# Notebook: an antibody Fv against a bacterial thiamine biosynthesis protein

The target is a bacterial thiamine biosynthesis protein, a small protein from the pathway that makes vitamin B1. The binder is an antibody Fv, a VH paired with a VL. Structures and outcomes alike are computed here, not measured, and whether any of these designs really binds is unknown.

Target sequence: MRAIVVNGRAMPIPGGGCVADLVEALGHTGKRIAVELNGDIVPRGRYRDVALNAGDHIEIVIAVGGG

Starting design, VH and VL: VH: QVQLPESGPRLVKPSETLSLTCSVSGESISNYLKLWTWIRQHPGKGLEWIGNIHVVSVTEYSPSLKTRLTISIDTSKNQFYLRLNSATAADTAVYYCARIDLLDGEEELIHYGMSVWGQGTTVTVSS VL: DIVMTQSPLSLPVTPGEPASISCRSSQSLLNSNGNNLLDWYLQKPGQSPQLLIYLASNRASGVPDRFSGSGSGTYFTLKISRVEAEDVGVYYCMQSHQSPYTFGQGTKVEIK

Predicted structure:
């Protein structure tokens, strides 16, 4: 299985294969979050357009709920 | 210790849906480093892989069954399910659920074998 | 689909003697990390299958050291250095290199 690293934890690439699918799989849809892919900010409007690749490092920071 | 009991009807009429439950006890089904698997064994025959489900990744199906097959997961009940529509006598088998362990290997998760198996449940498709 | 072919299909054994089972795959099972995605399972009479060997050569937890796996690419071997009565059953190889996962036909090991 192709793998990514999200907030320091290994996981497989979610079904659908884009940043939007990752956000949905982790239950963050609709929350105020910031997403970095390999050090670069992914704007919310681009989540569906940005593909995930094996070895990608994603950092997700939740602004609401103290996360 | 981890256990994977299978449950569901033992007798299914032709054209009806074969539905099975695998109940996971002793650990959480919600684990990124595990795959949950269905395997079957026809009378007097070898083992046949049916499909895998992961808590967040793509579900995989055997191509020979794909058009009739749904595998699903319910993390709140710690269970995963097999649904095979339009059953025929050819679907008579012992059905096993199993757990595949995954190891973090750089850019991929590596299969570490089906380390835990259910006891198996016999399903007969007959009028 | 990757076809897995086992030999022999029937293996009568005498306790205390060695046994060997081979498995051939129609395609290489070697992944990009150098791992061979090949497992060995034993199904004892009346029981569920149990994992013996993963990644071609690693013994699963609790498996005696008389079992060993070897091979790479398309040809693999399971060896039992000294067969015991409890080792009877059907042995399967399985590949997880690509979907669909496929098993060999099985090798029935029984006491002579």
């Amino acid at each position: 299985m192709r793998a990514i690293v999200v907030n320091g934890r290994a996981m497989p690439i979610p079904g659908g294969g884009c940043v939007a699918d990752l956000v949905e799989a982790l239950g963050h849809t609709g929350k105020r979050i910031a997403v970095e892919l390999n050090g670069d900010i992914v704007p919310r409007g681009r989540y569906r357009d940005v593909a995930l690749n094996a070895g990608d490092h994603i950092e997700i920071v939740i602004a609401v709920g103290g996360g | 210790q981890v256990q994977l009991p299978e449950s569901g009807p033992r007798l299914v009429k032709p054209s009806e849906t074969l539905s099975l439950t695998c109940s996971v006890s002793g650990e959480s089904i919600s684990n990124y480093l595990k795959l949950w698997t269905w395997i079957r064994q026809h009378p007097g025959k070898g083992l046949e892989w049916i499909g895998n489900i992961h808590v967040v990744s793509v579900t995989e199906y055997s191509p020979s069954l794909k058009t009739r097959l749904t595998i699903s997961i319910d993390t709140s009940k710690n269970q995963f399910y097999l649904r095979l529509n339009s059953a025929t006598a050819a679907d008579t088998a012992v059905y096993y659920c199993a757990r595949i362990d995954l190891l973090d290997g750089e850019e991929e998760l590596i299969h570490y074998g089906m380390s835990v198996w259910g006891q198996g449940t016999t399903v007969t498709v007959s009028s | 689909d990757i076809v897995m072919t086992q030999s022999p299909l029937s293996l009568p054994v005498t306790p205390g003697e060695p046994a060997s089972i081979s498995c051939r795959s129609s395609q290489s099972l070697l992944n990009s990390n150098g791992n061979n995605l090949l497992d060995w399972y034993l199904q004892k009479p009346g029981q569920s299958p149990q994992l013996l060997i993963y990644l071609a050569s690693n013994r699963a937890s609790g498996v005696p050291d008389r079992f060993s796996g070897s091979g790479s690419g398309t040809y693999f071997t399971l060896k039992i250095s000294r067969v015991e009565a409890e080792d009877v059953g059907v042995y399967y190889c399985m590949q997880s290199h690509q979907s669909p996962y496929t098993f060999g036909q099985g090798t029935k090991v029984e006491i002579k």

Residues are numbered sequentially along each chain. In the starting model, every contact described comes from VH. From CDR-H1, Tyr32 rests on target Met11 and Leu35 on target Met1. In CDR-H2, His54, Val56 and Ser57 all meet target Pro12, and Val56 also reaches Met11 and Ala25. In CDR-H3, Leu102 touches Met1 and Asp104 touches Ala10. Glu107 pairs backbone to backbone with Ala3 and lies against Ala54 and Gly55. Leu109 pairs the same way with Met1, while its side chain covers Ala3, Met11 and Pro12. This is the first working design.

## Round 1: leucine 109 to aspartate

The only change is in CDR-H3 of VH, leucine 109 to aspartate. The leucine side chain sits among target Ala3, Met11 and Pro12, and its backbone hydrogen-bonds with Met1.

Predicted affinity falls sharply, and the working design stays as it is. The model gives no reliable placement for the variant, so its new contacts cannot be read. A likely reason is that a negative charge is a poor match for a nonpolar patch.

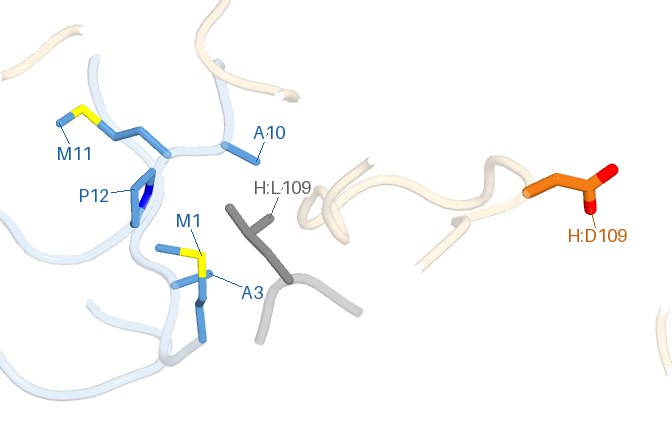
VH leucine 109 to aspartate, laid onto the earlier design's pose, with the old side chain gray, the new one orange and target residues Met1, Ala3, Ala10, Met11 and Pro12 blue. Each close-up shows one of several predicted models, with close polar atoms joined by dashes; the discussion ignores those that don't recur across predictions.

## Round 2: leucine 35 to phenylalanine, glutamate 107 to isoleucine, glutamate 108 to arginine

Three VH changes come together. Leu35 in CDR-H1 rests on target Met1. In CDR-H3, Glu107 holds its backbone pairing with Ala3 and lies against Ala54 and Gly55, while Glu108 only grazes Met1, Arg2 and Ala3.

Computed binding goes down, and none of the three is kept. The pose is again too uncertain to show what replaces the old contacts. Putting a positive arginine near the target's own Arg2 may contribute, but the blame cannot be divided among the three.

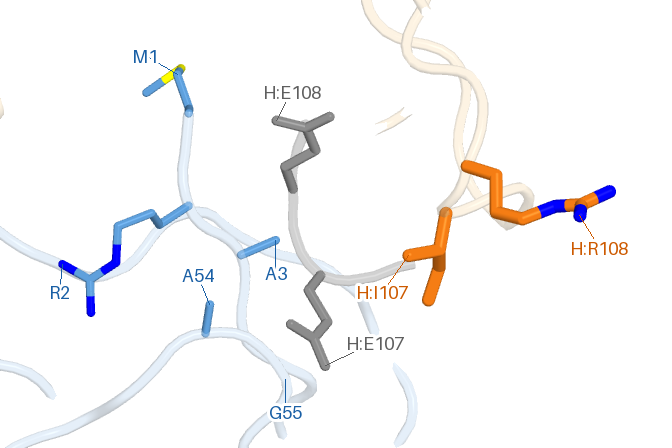
VH glutamate 107 to isoleucine and glutamate 108 to arginine, laid onto the earlier design's pose, with target residues Met1, Arg2, Ala3, Ala54 and Gly55.

## Round 3: leucine 35 to glutamine, leucine 109 to tyrosine

Both VH changes replace a leucine that touches target Met1. Leu35 does so with its side chain. Leu109 does so through its backbone, and its side chain covers Ala3, Met11 and Pro12.

The pair is predicted to impair binding, so the working design is unchanged. No dependable pose shows where the new side chains go. Each change brings a polar group to a place where a purely nonpolar side chain had been, which may be part of the problem.

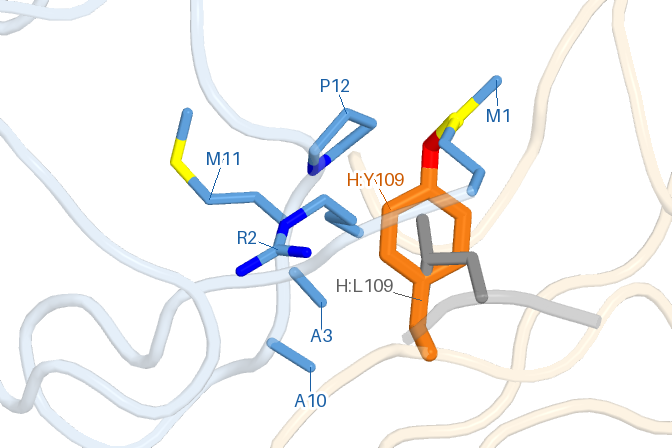
VH leucine 109 to tyrosine, with target residues Met1, Arg2, Ala3, Ala10, Met11 and Pro12.

## Round 4: tyrosine 32 to serine, leucine 109 to glutamine

Tyr32, in CDR-H1 of VH, lies on target Met11. Leu109 approaches the same methionine from CDR-H3, along with Ala3 and Pro12.

By the model, this variant is far less likely to bind, and it is set aside. Its contacts cannot be trusted. The probable cost is nonpolar and aromatic surface around Met11, though the two changes cannot be separated.

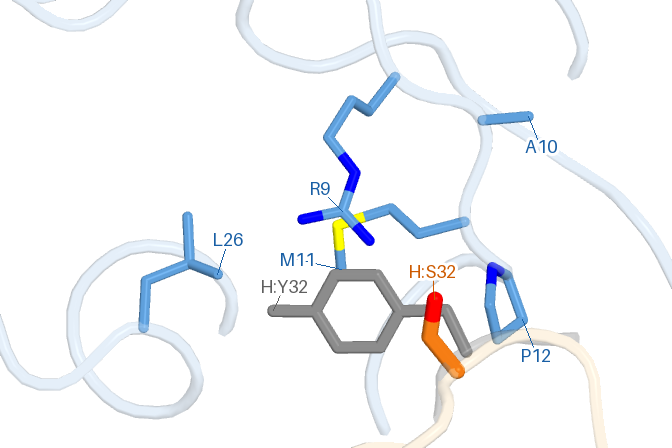
VH tyrosine 32 to serine, laid onto the earlier design's pose, with target residues Arg9, Ala10, Met11, Pro12 and Leu26.

## Round 5: serine 57 to arginine

This single change is in CDR-H2 of VH, where Ser57 sits against target Pro12.

Predicted affinity rises, and Arg57 joins the working design. The new side chain hydrogen-bonds to the backbone of target Ala25. Arginine's greater length and polarity plausibly let it make a contact that the short serine does not.

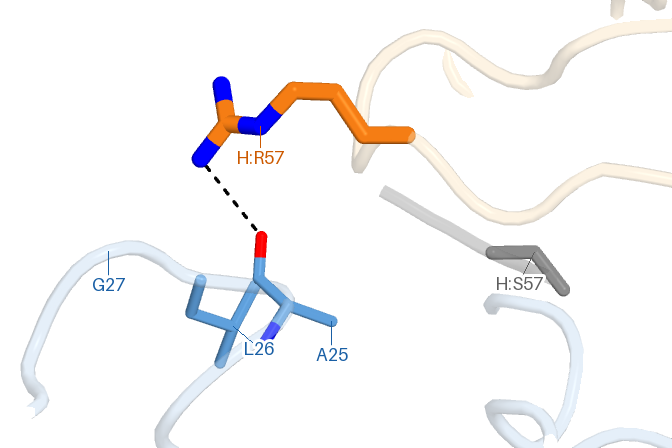
VH serine 57 to arginine, with the old binder laid onto the new pose and target residues Ala25, Leu26 and Gly27.

## Round 6: valine 58 to tyrosine, leucine 109 to valine

Val58, in CDR-H2 of VH, packs against target Pro12 and Pro14. Leu109 keeps its backbone bond to Met1 and its cover over Ala3, Met11 and Pro12.

The combination is predicted to destabilize the complex badly, and the working design holds. With no reliable pose, the fault cannot be assigned. One change adds much bulk and the other removes a little, so a mismatch in size is a reasonable guess.

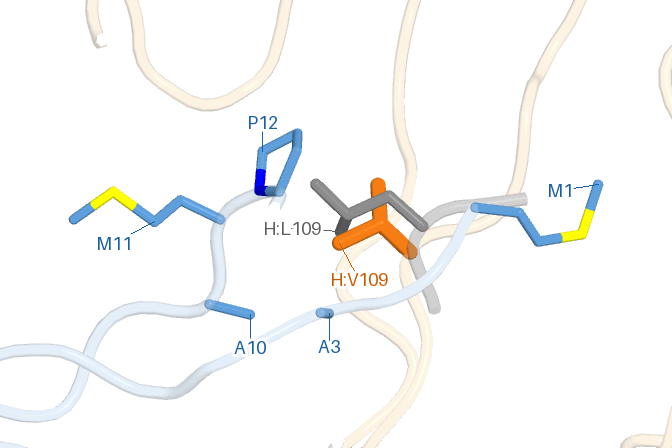
VH leucine 109 to valine, with target residues Met1, Ala3, Ala10, Met11 and Pro12.

## Round 7: valine 58 to threonine, tyrosine 112 to glutamine

Val58 again starts against target Pro12 and Pro14. Tyr112, in CDR-H3 of VH, has no steady contact with the target.

Computed binding goes up, and both changes are carried forward. Thr58 still touches Pro12, and its side chain now hydrogen-bonds to the backbone of target Ile13. Gln112 stays clear of the target. Elsewhere, Val56 trades Met11 for Ala25, Asp104 hydrogen-bonds to the backbone of Ala10, Leu109 adds Ala10, and Glu107 leaves Ala54. Threonine's hydroxyl probably helps, but Gln112 came with it and may matter too.

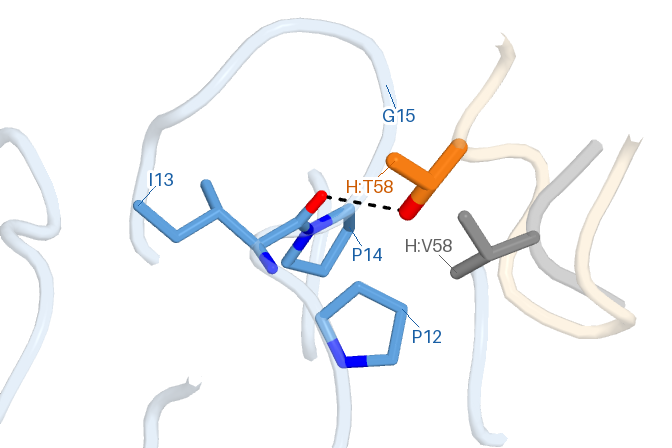
VH valine 58 to threonine, with target residues Pro12, Ile13, Pro14 and Gly15.

## Round 8: serine 30 to threonine, tyrosine 32 to proline, valine 56 to isoleucine

Ser30, in CDR-H1 of VH, makes no steady contact. In the working design Tyr32 packs on target Arg9, Met11 and Leu26, and Val56 on Pro12, Pro14 and Ala25.

The model expects much weaker binding, so all three are dropped. Pro32 merely skims Arg9 and Ala10, Ile56 keeps only Pro12, and Thr30 touches nothing steadily. Glu60 also leaves Met1, and Asp104 loses its hydrogen bond to Ala10. Loss of the large aromatic side chain at 32 is a likely contributor.

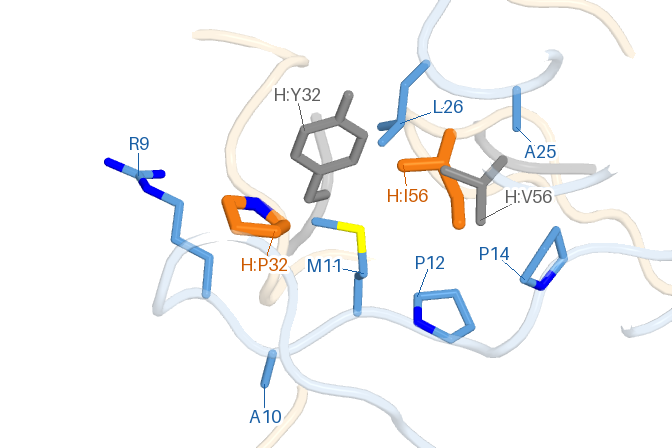
VH valine 56 to isoleucine and tyrosine 32 to proline, with target residues Arg9, Ala10, Met11, Pro12, Pro14, Ala25 and Leu26.

## Round 9: tyrosine 32 to phenylalanine, leucine 35 to proline

Both changes are in CDR-H1 of VH. Tyr32 lies on target Arg9, Met11 and Leu26, and Leu35 on Met1.

Predicted affinity drops steeply, and neither change is kept. The new contacts are unclear. Phenylalanine lacks only tyrosine's hydroxyl, whereas proline is smaller than leucine and may cover Met1 less well. The pairing leaves the question open.

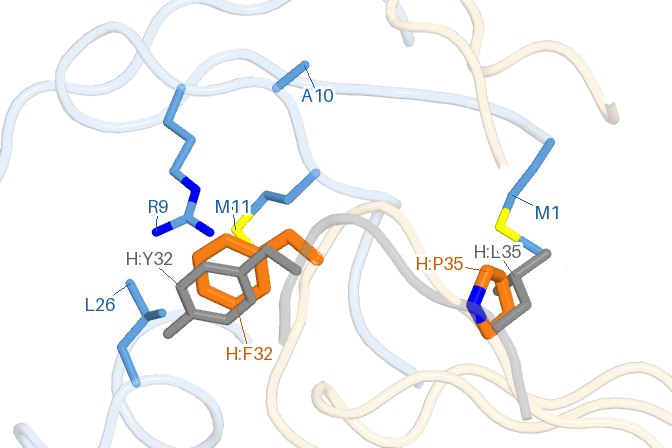
VH tyrosine 32 to phenylalanine and leucine 35 to proline, with target residues Met1, Arg9, Ala10, Met11 and Leu26.

## Round 10: serine 30 to threonine, valine 55 to phenylalanine, histidine 111 to proline

These VH changes fall in CDR-H1, CDR-H2 and CDR-H3 in turn. None of the three old residues has a steady contact with the target.

The trio is predicted to improve binding, and all three enter the working design. Phe55 now packs on target Leu26, while Thr30 and Pro111 remain without steady contacts. Val56 regains Met11, and Asp104 gives up its hydrogen bond to Ala10. The larger, aromatic Phe55 offers the most visible explanation, although its share is not isolated.

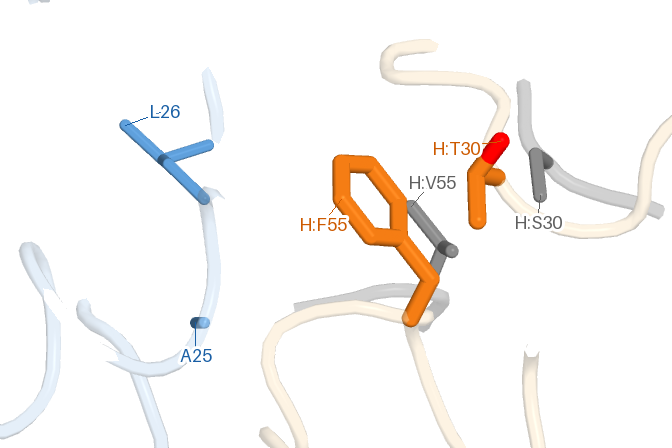
VH valine 55 to phenylalanine and serine 30 to threonine, with target residues Ala25 and Leu26.

## Round 11: valine 56 to leucine, leucine 109 to tryptophan

Val56, in CDR-H2 of VH, touches target Met11, Pro12, Pro14 and Ala25 and pairs backbone to backbone with Gly15. Leu109 pairs likewise with Met1 and packs on Met1, Ala3, Met11 and Pro12.

Computed binding falls a long way, leaving the working design as it was. The variant's pose is not dependable. Since both new side chains are nonpolar, excess size is a likelier cause than polarity.

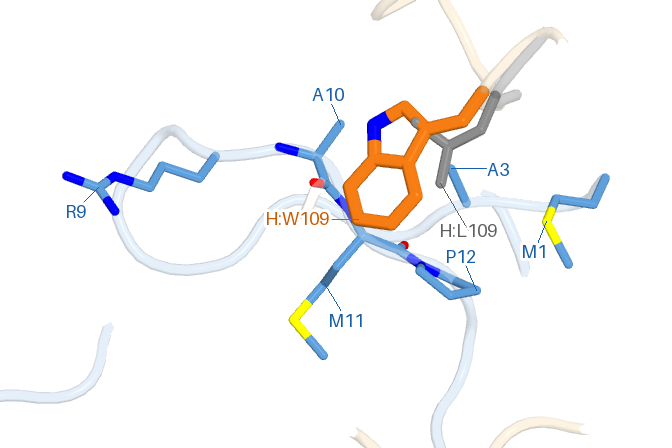
VH leucine 109 to tryptophan, laid onto the earlier design's pose, with target residues Met1, Ala3, Arg9, Ala10, Met11 and Pro12.

## Round 12: tyrosine 32 to phenylalanine, threonine 58 to proline

In VH, Tyr32 packs on target Arg9 and Met11. Thr58 touches Pro12, and its side chain hydrogen-bonds to the backbone of Ile13.

By the model, the variant is far less likely to bind, and both changes are discarded. No trustworthy contacts replace the old ones. Proline has no hydroxyl with which to keep the bond to Ile13, which may explain part of the loss.

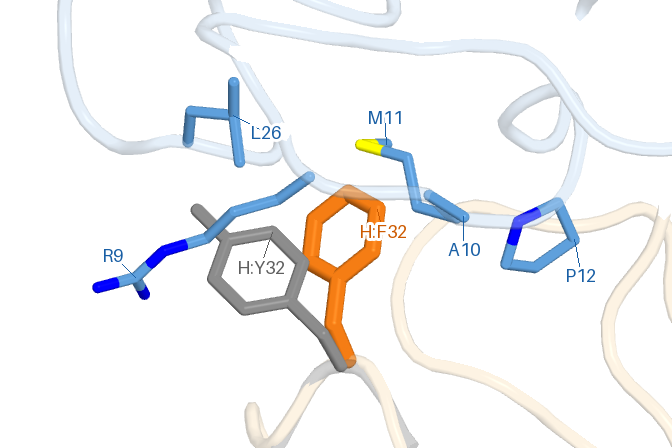
VH tyrosine 32 to phenylalanine, laid onto the earlier design's pose, with target residues Arg9, Ala10, Met11, Pro12 and Leu26.

## Round 13: leucine 35 to phenylalanine, leucine 109 to glycine

Leu35 of VH rests on target Met1. Leu109 bonds to Met1 through its backbone and packs on Met1, Ala3, Met11 and Pro12.

The pair is predicted to destabilize the complex strongly, so the working design carries on unaltered. The pose is unclear once more. Glycine has no side chain to cover the nonpolar patch, a probable cost, though Phe35 may add its own.

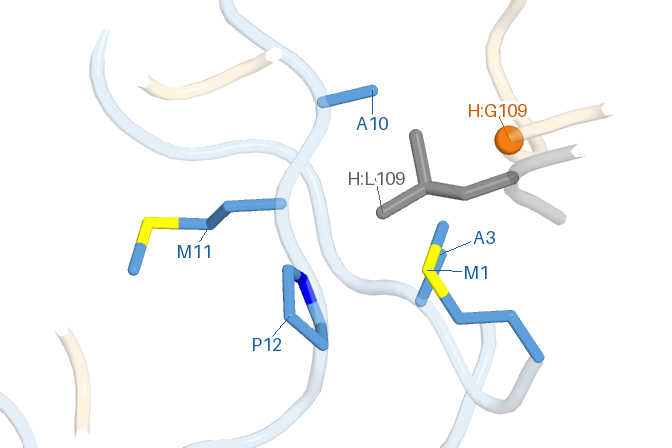
VH leucine 109 to glycine, with target residues Met1, Ala3, Ala10, Met11 and Pro12.

## Round 14: phenylalanine 55 to proline, glutamate 107 to threonine

Phe55, in CDR-H2 of VH, packs on target Leu26. Glu107, in CDR-H3, pairs through its backbone with Ala3 and lies against Gly55.

Predicted affinity falls, and neither change is adopted. Pro55 has no steady contact. Thr107 keeps the backbone pairing with Ala3 but shifts its packing to Ala54, and Thr58 loses its hydrogen bond to Ile13. The missing aromatic contact with Leu26 is a plausible factor.

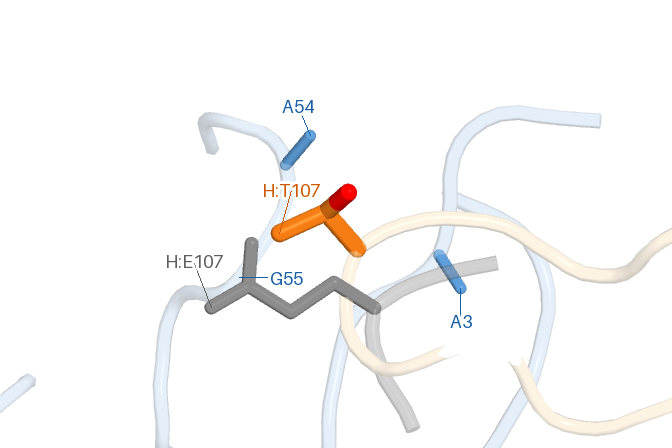
VH glutamate 107 to threonine, with target residues Ala3, Ala54 and Gly55.

## Round 15: leucine 33 to isoleucine, arginine 57 to asparagine

Leu33, in CDR-H1 of VH, just brushes target Ala10. Arg57 now does little more with Gly15 and Ala25, its earlier hydrogen bond to Ala25 no longer being present.

The model predicts tighter binding, and both changes are kept. Ile33 has no steady contact, and Asn57 lightly meets Gly15. These contacts do not explain the gain, nor do they show which change matters.

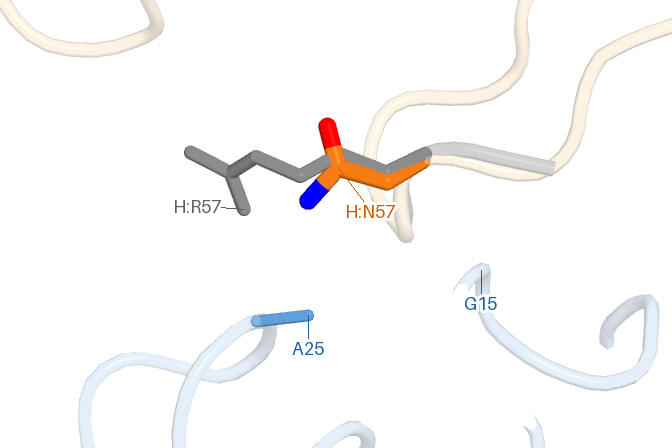
VH arginine 57 to asparagine, with target residues Gly15 and Ala25.

## The final design

The design from round 15 is the best overall, with predicted affinity far above the start. Its VH carries Thr30, Ile33, Phe55, Asn57, Thr58, Pro111 and Gln112, and its VL is unchanged.

Final design, VH and VL: VH: QVQLPESGPRLVKPSETLSLTCSVSGESITNYIKLWTWIRQHPGKGLEWIGNIHFVNTTEYSPSLKTRLTISIDTSKNQFYLRLNSATAADTAVYYCARIDLLDGEEELIPQGMSVWGQGTTVTVSS VL: DIVMTQSPLSLPVTPGEPASISCRSSQSLLNSNGNNLLDWYLQKPGQSPQLLIYLASNRASGVPDRFSGSGSGTYFTLKISRVEAEDVGVYYCMQSHQSPYTFGQGTKVEIK

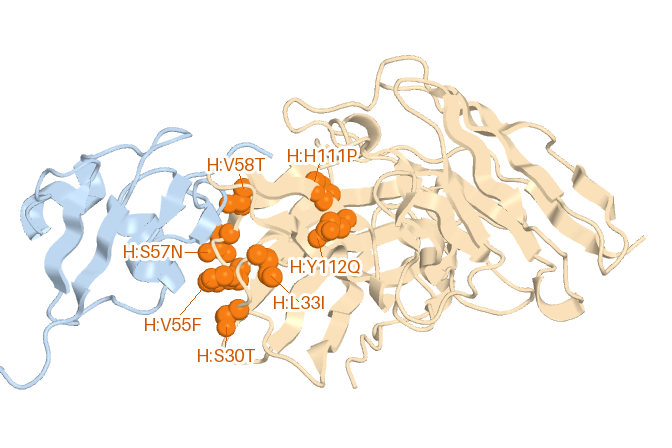
The whole final complex, with the target pale blue, the binder pale orange and the side chains that differ from the start shown as orange spheres.

## What this target wants from a binder

The predictions favor a VH surface that is mostly nonpolar, with a few well-placed polar groups. Leu109 is the clearest anchor, lying over target Met1, Ala3, Ala10, Met11 and Pro12. Aspartate alone there is strongly unfavorable. Tyrosine, glutamine, valine, tryptophan and glycine also appear only in losing variants, though always alongside another change. Keeping leucine is the safest reading.

Leu35 on Met1, Tyr32 on Arg9 and Met11, and Val56 beside Pro12, Pro14 and Ala25 are also best left alone. Every variant that alters them loses, but never with the change isolated. Even phenylalanine at 32 or isoleucine at 56 has no support here.

At position 55, a large aromatic side chain that reaches Leu26 is favored. At 58, a small side chain with a hydroxyl suits Pro12 and the backbone of Ile13. Both lessons rest on combined changes. Position 57 is more forgiving: arginine alone improves on serine, and asparagine does better still in company with Ile33.

Backbone pairings of Glu107 with Ala3, Leu109 with Met1 and Val56 with Gly15 also belong to the final interface, as does the side-chain hydrogen bond from Asp104 to the backbone of Ala10. What to avoid is charge at 109 and, more tentatively, proline at the contact positions 32, 35, 55 and 58. Proline at 111, away from the target, sits in a winning combination.